User: At the center of this site is an isoleucine in a loop of the target, surrounded by nanobody side chains. The target is a nuclear transport factor 2 family protein from Chitinophagaceae.

Target sequence: MTTKELAIRLVDLCRNGKIEEAKEELFAQDIVSLEPYEGILPKETKGMDAIRRKAELFISMVENFYGSIISDPVVAGDYFSVAWDTDLQIKGEPRKTNSELCVYKTSAGKIISEQFFY

Starting nanobody: QVQLQESGGGLVQAGGSLRLSCAASGNISSSLVMGWYRQAPGKEREFVASISYNGITFYADSVKGRFTISRDNAKNTVYLQMNSLKPEDTAVYYCAVARPSEHHVFHFDFYWGQGTQVTVSS

Predicted structure:
């Protein structure tokens, strides 16, 4: 799959709530995930198992999920990006809308890195 | 306000073990994430381990398999069991609690302890 095909497929799966299927289909097993700062996680996490544990951590904090909006992808070379908005409530906190930019690097028909900005 | 009290630091020989503890008090939410961070002289503070209220853990690669984080929610206390200690683990260890900021639900505001010195001699 080309970078453009990967981008379109990722957005389609995620818009249909198939986020775990998107990771299974599109992510390399040795993928690197980069947070914008070292917070409750290291900035860099490596491998599919670590990315799934990171998702589990964030999901465990959520009281209510109200939806998300994912932009069409922007593709440049081996990279693509999306804007990703979520509307959710963390346990013990007020409901909030949240925005982030997600940048993905591709190689050999797979996504090999994800990087978040927020 | 949140207040943090750390204990358990000290001097230990390489290969040895220490157990750090940190009790949090004050206005604490059930969504609160607790963690351990460290700062060696001349270096930036770095992530060591974190644990969610529900017990989901993360570790820095440099400590995986050697350090274990745990928490007692009834006591609002977080622990770090440090085994197989190495001289490069020498640092001031800080307890922290995190809550979501107003900026972004996954951008956290941190409340820091005063730190406890861990020194690992060769």
């Amino acid at each position: 799959m080309t970078t453009k095909e990967l981008a379109i497929r990722l957005v389609d799966l995620c818009r249909n709530g198939k986020i775990e299927e998107a990771k299974e289909e599109l992510f390399a097993q040795d993928i690197v995930s980069l947070e914008p700062y070292e917070g409750i996680l290291p900035k860099e996490t490596k491998g599919m198992d670590a990315i799934r544990r990171k998702a589990e951590l964030f999901i465990s904090m959520v009281e209510n999920f109200y939806g998300s909006i994912i932009s069409d992808p922007v593709v440049a070379g081996d990279y693509f990006s999306v804007a990703w908005d979520t509307d959710l409530q963390i346990k013990g906190e007020p409901r909030k809308t949240n925005s982030e930019l997600c940048v993905y690097k591709t190689s050999a028909g797979k996504i090999i890195s994800e990087q978040f900005f927020y | 306000q949140v207040q943090l009290q750390e204990s358990g630091g000290g001097l230990v020989q390489a290969g040895g073990s220490l157990r750090l503890s940190c009790a949090a008090s004050g206005n604490i939410s059930s969504s609160l994430v607790m963690g351990w961070y460290r700062q060696a002289p001349g270096k930036e503070r770095e992530f060591v381990a974190s644990i969610s209220y529900n017990g989901i853990t993360f570790y820095a690669d440099s400590v995986k398999g050697r350090f274990t984080i745990s928490r007692d929610n009834a006591k609002n206390t977080v622990y770090l069991q440090m085994n197989s200690l190495k001289p490069e683990d020498t640092a001031v260890y800080y307890c922290a609690v995190a809550r979501p900021s107003e900026h972004h639900v996954f951008h956290f505001d941190f409340y820091w302890g005063q730190g406890t010195q861990v020194t690992v001699s060769s």

How do they meet?

Advisor: That isoleucine is I40, numbering each chain sequentially rather than by an antibody scheme. The binder's V33, F47, F108 and F110 pack against it. CDR2 lies along a target helix, while CDR3 reaches the strands around the target's N98. All structures and binding effects here are computed, not measured.

User: The first variant changes the binder's I to V at position 56 and F to Y at position 106. I56, in CDR2, rests on the target's E56 and L57. F106, in CDR3, touches target F58 and Y118, and its backbone bonds to target Y37.

Advisor: Predicted affinity rises, making this the reference, the best design so far and the base for further substitutions. V56 adds contact with target S60, while Y106 keeps the old contacts and hydrogen-bonds to target E100. The binder's S52 and N54 also gain bonds to S60. The new hydroxyl plausibly suits its polar neighbors, but neither substitution is tested alone.

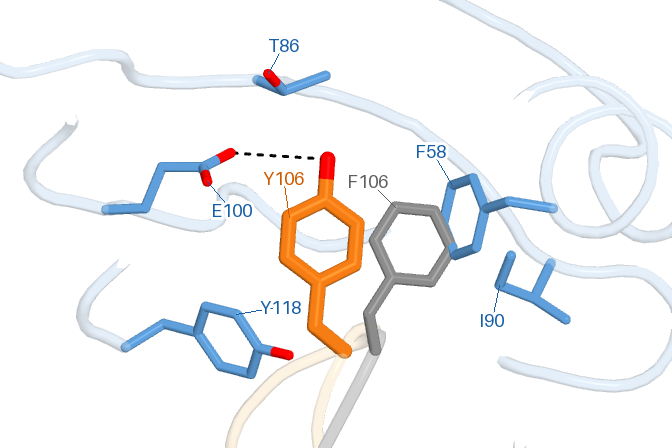
F to Y at position 106 near target F58, E100 and Y118, with the old side chain gray, the new one orange and target residues blue. Only one of the repeated predictions is pictured each time, with dashes for its possible hydrogen bonds; the discussion ignores those that don't recur across predictions.

User: What about N to G at position 54 with H to R at position 104? N54 bonds to the backbone of target S60. H104 lies against target N98 and Y118 and bonds to the S99 backbone.

Advisor: The variant scores far below the reference. G54 has no stable contact, and R104 only grazes the target. Both hydrogen bonds disappear, as does binder V105's backbone bond to N98, which may explain the drop.

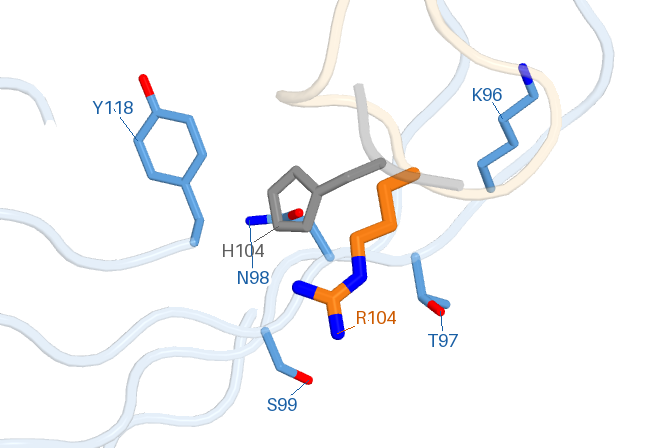
H to R at position 104, near target K96, N98, S99 and Y118.

User: And E to S at position 102 with F to L at position 110? E102's backbone bonds to target K96, and F110 covers target G39 and I40.

Advisor: This pair underperforms in silico. S102 keeps the backbone bond, but L110 reaches only G39, and Y106 loses its bond to target E100. Leucine may be too small to cover I40 from there, though either substitution could be responsible.

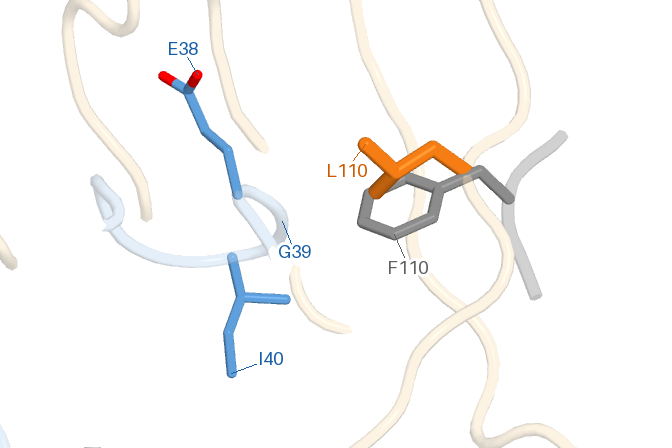
F to L at position 110, beside target E38, G39 and I40.

User: What does V to S at position 105 do? This CDR3 valine touches target L88, I90 and N98, with a backbone bond to N98.

Advisor: It is expected to enhance affinity, and the variant becomes the reference. Serine gives up L88 but keeps I90 and the backbone bond, and its hydroxyl bonds to N98. Binder Y106 switches its hydrogen bond from target E100 to T86, and binder S31 gains one to target E93. A hydrogen-bonding side chain seems useful at this partly polar spot.

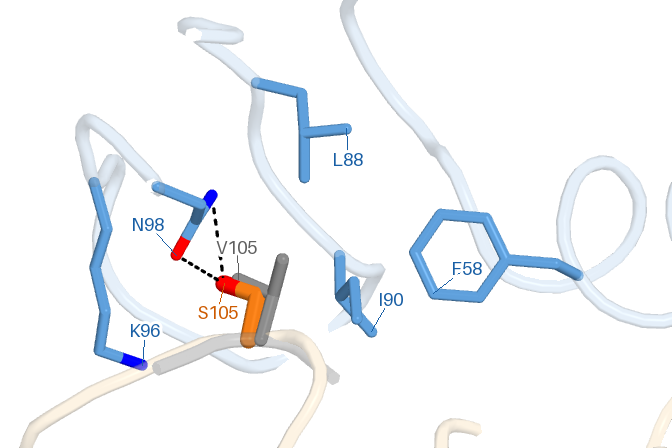
V to S at position 105, among target L88, I90, K96 and N98.

User: Suppose that serine changes again, S to Q at position 105, alongside H to W at position 107. S105 holds target I90 and N98, while H107 touches target Y37 and Y118 and bonds to the latter's backbone.

Advisor: Predicted affinity falls sharply, and no reliable binding arrangement emerges. Tryptophan may crowd the tyrosines, or glutamine may place its polar group poorly.

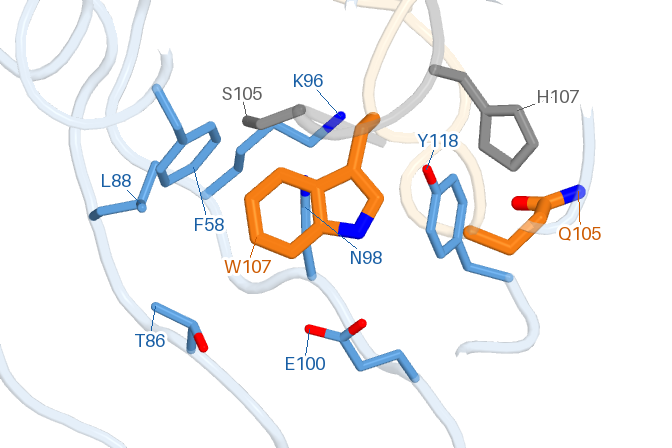
H to W at position 107 and S to Q at position 105, near target L88, N98 and Y118.

User: How about P to R at position 100? This CDR3 proline sits against target I90 and E93.

Advisor: It scores far below the reference, with the binder's placement uncertain. Arginine could in principle pair with E93, but proline's rigid ring may matter more for shaping the loop.

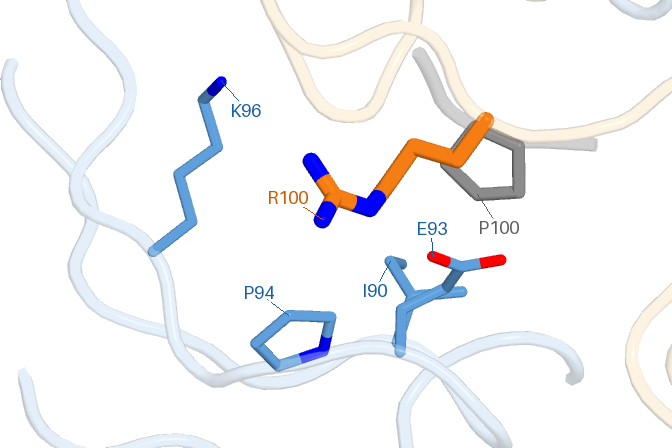
P to R at position 100, near target I90, E93, P94 and K96.

User: In CDR1, take S to R at position 31 and V to R at position 33. S31 bonds to target E93 and the K91 backbone, and V33 contacts target I40 and M61.

Advisor: Together they are expected to reduce affinity greatly, and the complex cannot be modelled with confidence. A long, charged side chain probably suits the hydrophobic I40 and M61 poorly, though position 31 may contribute too.

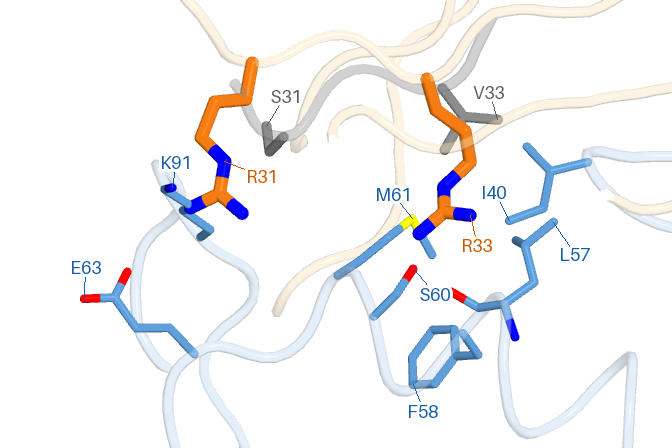
V to R at position 33 and S to R at position 31, overlaid on the earlier design's pose near target I40, M61 and K91.

User: What of P to Y at position 100 with F to L at position 108? P100 touches target I90 and E93. F108 packs against target I40 and M61, its backbone bonding to target Y37.

Advisor: The pair underperforms badly in silico and yields no trustworthy pose. Losing the proline could suffice, judging by the arginine variant, so leucine's effect stays unknown.

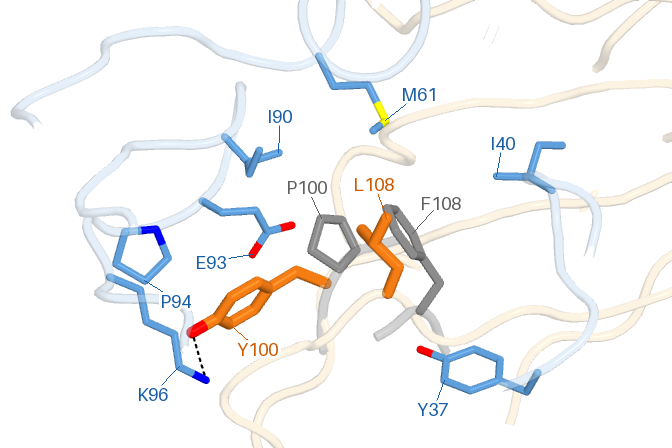
P to Y at position 100 and F to L at position 108, with target I40, M61, I90 and E93.

User: Consider S to A at position 50, T to A at position 57 and F to G at position 58, all in CDR2. S50 bonds to the target's I40 backbone and T57 to its R53. F58 nestles among target L41, P42, A50, R53 and K54.

Advisor: Predicted affinity drops steeply, with no dependable pose. Removing two hydroxyls and a ring presumably strips away both hydrogen bonding and packing.

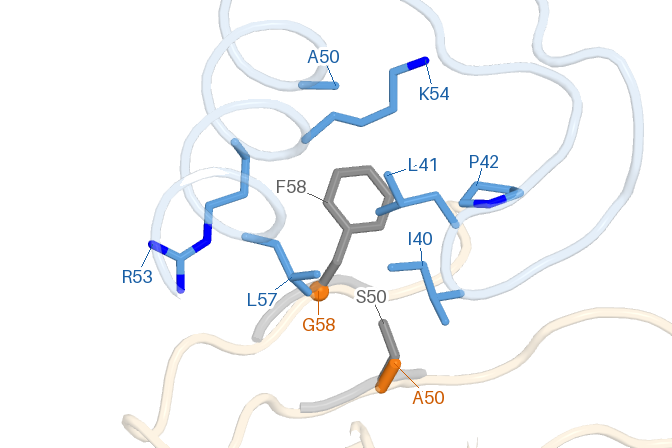
F to G at position 58 and S to A at position 50, overlaid on the earlier design's pose near target I40, L41, P42 and R53.

User: And S to Q at position 50 with S to G at position 52? These serines bond to the target's I40 backbone and S60, respectively.

Advisor: This scores far below the reference, and the docking is uncertain. Glutamine may be too long for the space beside I40, and glycine has no hydroxyl to offer S60.

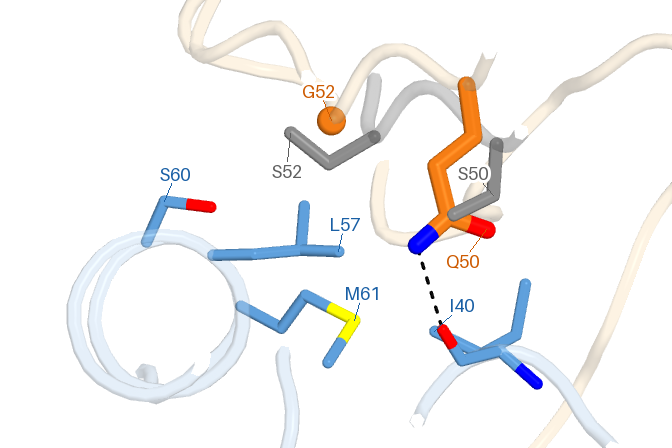
S to Q at position 50 and S to G at position 52, near target I40, L57, S60 and M61.

User: What about H to N at position 103 and F to M at position 108? H103 only brushes target K96, while F108 holds I40 and M61 and has its backbone bond to target Y37.

Advisor: A large fall in affinity is predicted. N103 remains marginal. M108 keeps the packing partners but loses the backbone bond, and binder F47 loses contact with target E38. Flexible methionine may brace this region less well than a ring, although the asparagine cannot be ruled out.

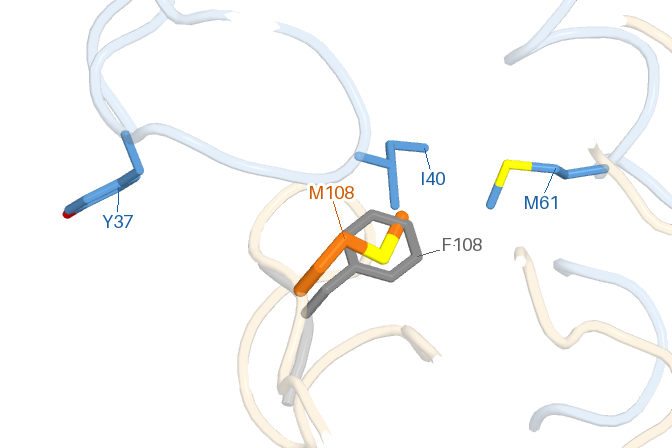
F to M at position 108, beside target Y37, I40 and M61.

User: Take F to W at position 58 alone, where the binder's ring lies between target L41 and P42 and the helix bearing R53.

Advisor: It underperforms by a wide margin in silico, without a credible pose. The niche probably cannot accommodate the larger ring.

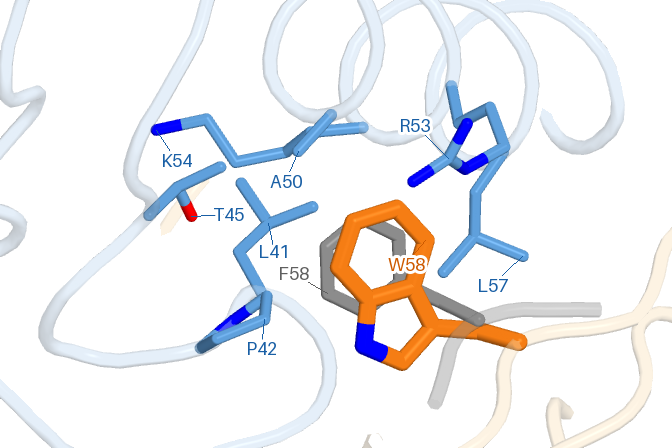
F to W at position 58, among target L41, P42, A50, R53 and K54.

User: How do S to A at position 31 and Y to V at position 106 fare? S31 bonds to target K91 and E93. Y106 contacts target F58, N98, E100 and Y118, and bonds to T86 and Y37.

Advisor: They are expected to reduce affinity severely, leaving the pose unresolved. Both hydroxyls go, and valine is probably too short to span the tyrosine's partners.

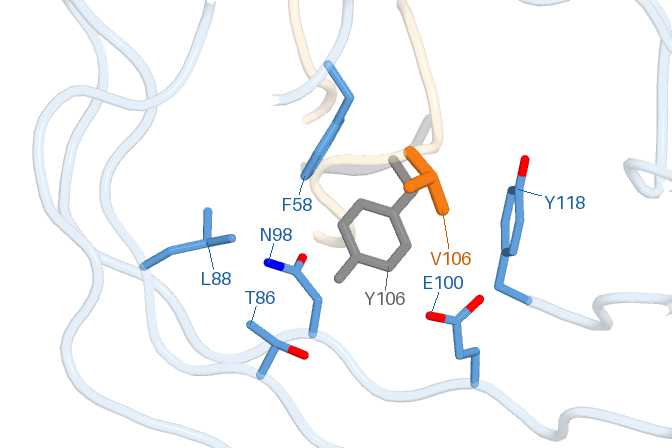
Y to V at position 106, near target F58, T86, N98, E100 and Y118.

User: What if F to W at position 58 comes with F to Y at position 110? F58 occupies the niche by target P42, and F110 covers target G39 and I40.

Advisor: The variant scores far below the reference, again with no reliable pose. Tryptophan alone does the same, so this says little about tyrosine at 110.

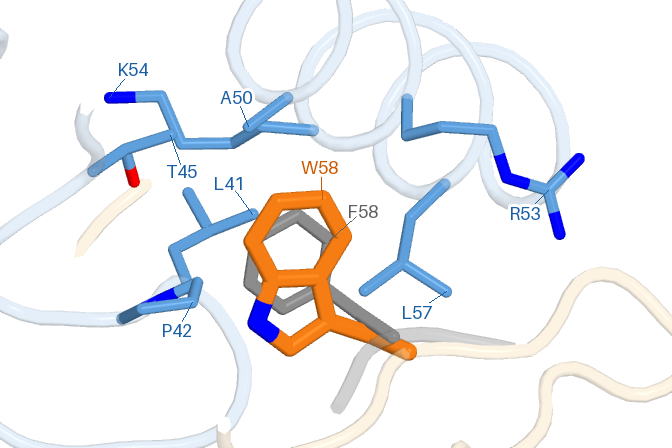
F to W at position 58, near target L41, P42, T45 and R53.

User: And S to Q at position 52 with F to L at position 58? S52 bonds to target S60, and F58 packs between the target's loop and helix.

Advisor: Predicted affinity falls a long way, and the binder's position is unclear. Leucine may underfill the niche, or glutamine may overshoot S60.

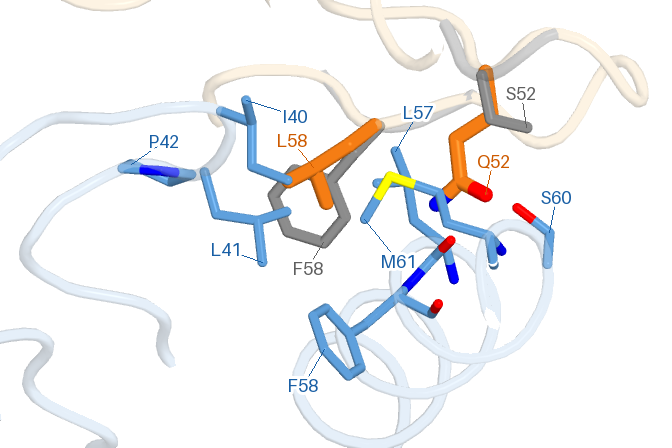
F to L at position 58 and S to Q at position 52, overlaid on the earlier design's pose near target L41, P42 and S60.

User: What about F to E at position 58, where the ring's neighbors include target R53 and K54?

Advisor: Glutamate underperforms heavily in silico and gives no convincing pose. Despite the nearby positive charges, the niche seems to need a nonpolar face against L41, P42 and A50.

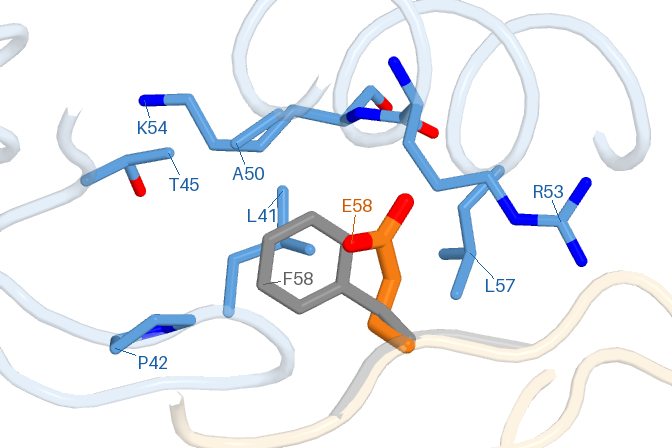
F to E at position 58, overlaid on the earlier design's pose among target L41, P42, R53 and K54.

User: Consider H to N at position 104 with S to Y at position 105. H104 touches target N98 and Y118 and bonds to the S99 backbone. S105 touches target I90 and bonds to N98.

Advisor: The pair scores above the reference and replaces it. N104 keeps only the S99 bond. Y105 retains the backbone bond to N98, spreads across target I90, E93, P94, K96 and N98, and bonds to the P94 backbone. Like serine it offers a hydroxyl, and its ring adds packing, which may explain the gain, though N104 could share the credit.

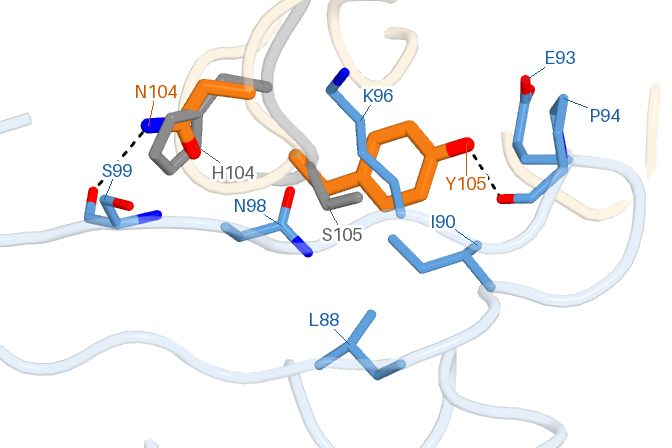
S to Y at position 105 and H to N at position 104, near target I90, P94, K96, N98 and S99.

User: What about N to D at position 54, T to S at position 57 and H to Q at position 107? N54 bonds to the target's S60 backbone and T57 to its R53. H107 touches target Y37 and Y118, bonding to the Y118 backbone.

Advisor: Predicted affinity rises, and the variant becomes the reference. D54 trades the S60 bond for a salt bridge with target K91. S57 only skims target R53 and L57, and Q107 keeps both interactions with Y118 but leaves Y37. The new charge pair may outweigh those losses, but no variant isolates it.

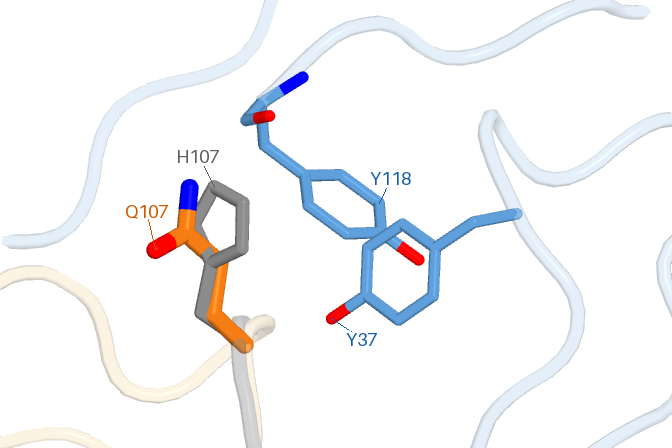
H to Q at position 107, beside target Y37 and Y118.

User: Which design comes out best overall?

Advisor: That last variant, which scores far above the start and has a confidently predicted interface. It carries the new D54, V56, S57, N104, Y105, Y106 and Q107.

Final sequence: QVQLQESGGGLVQAGGSLRLSCAASGNISSSLVMGWYRQAPGKEREFVASISYDGVSFYADSVKGRFTISRDNAKNTVYLQMNSLKPEDTAVYYCAVARPSEHNYYQFDFYWGQGTQVTVSS

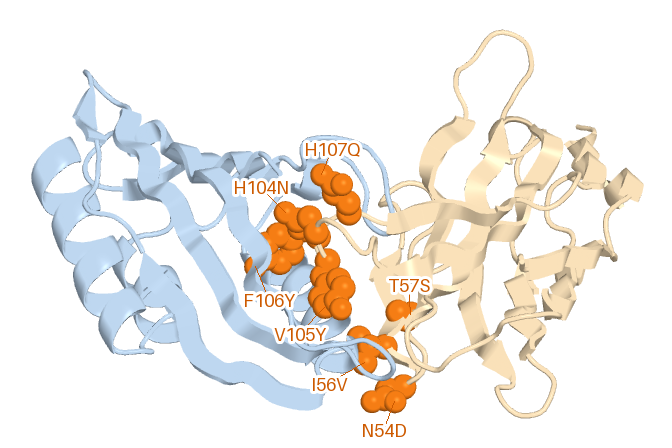
The final complex, with the target pale blue, the binder pale orange and side chains that differ from the start as orange spheres.

User: So what does this target want from a binder?

Advisor: The predictions favor hydrophobic cover around target I40 from the binder's V33, F47, F108 and F110, phenylalanine at binder position 58 between loop and helix, and proline at 100 against target I90. They favor tyrosines at 105 and 106, combining packing with hydrogen bonds near the target's strands. The best design also has small hydroxyl side chains at 31, 50 and 52, amides at 104 and 107 that bond to target backbone, and an acid at 54 facing target K91.

The clearest things to avoid are tryptophan or glutamate at 58 and arginine at 100. Charge at 33, longer side chains at 50 or 52, and loss of the rings at 106, 108 or 110 also look unfavorable, though that evidence comes only from combined substitutions.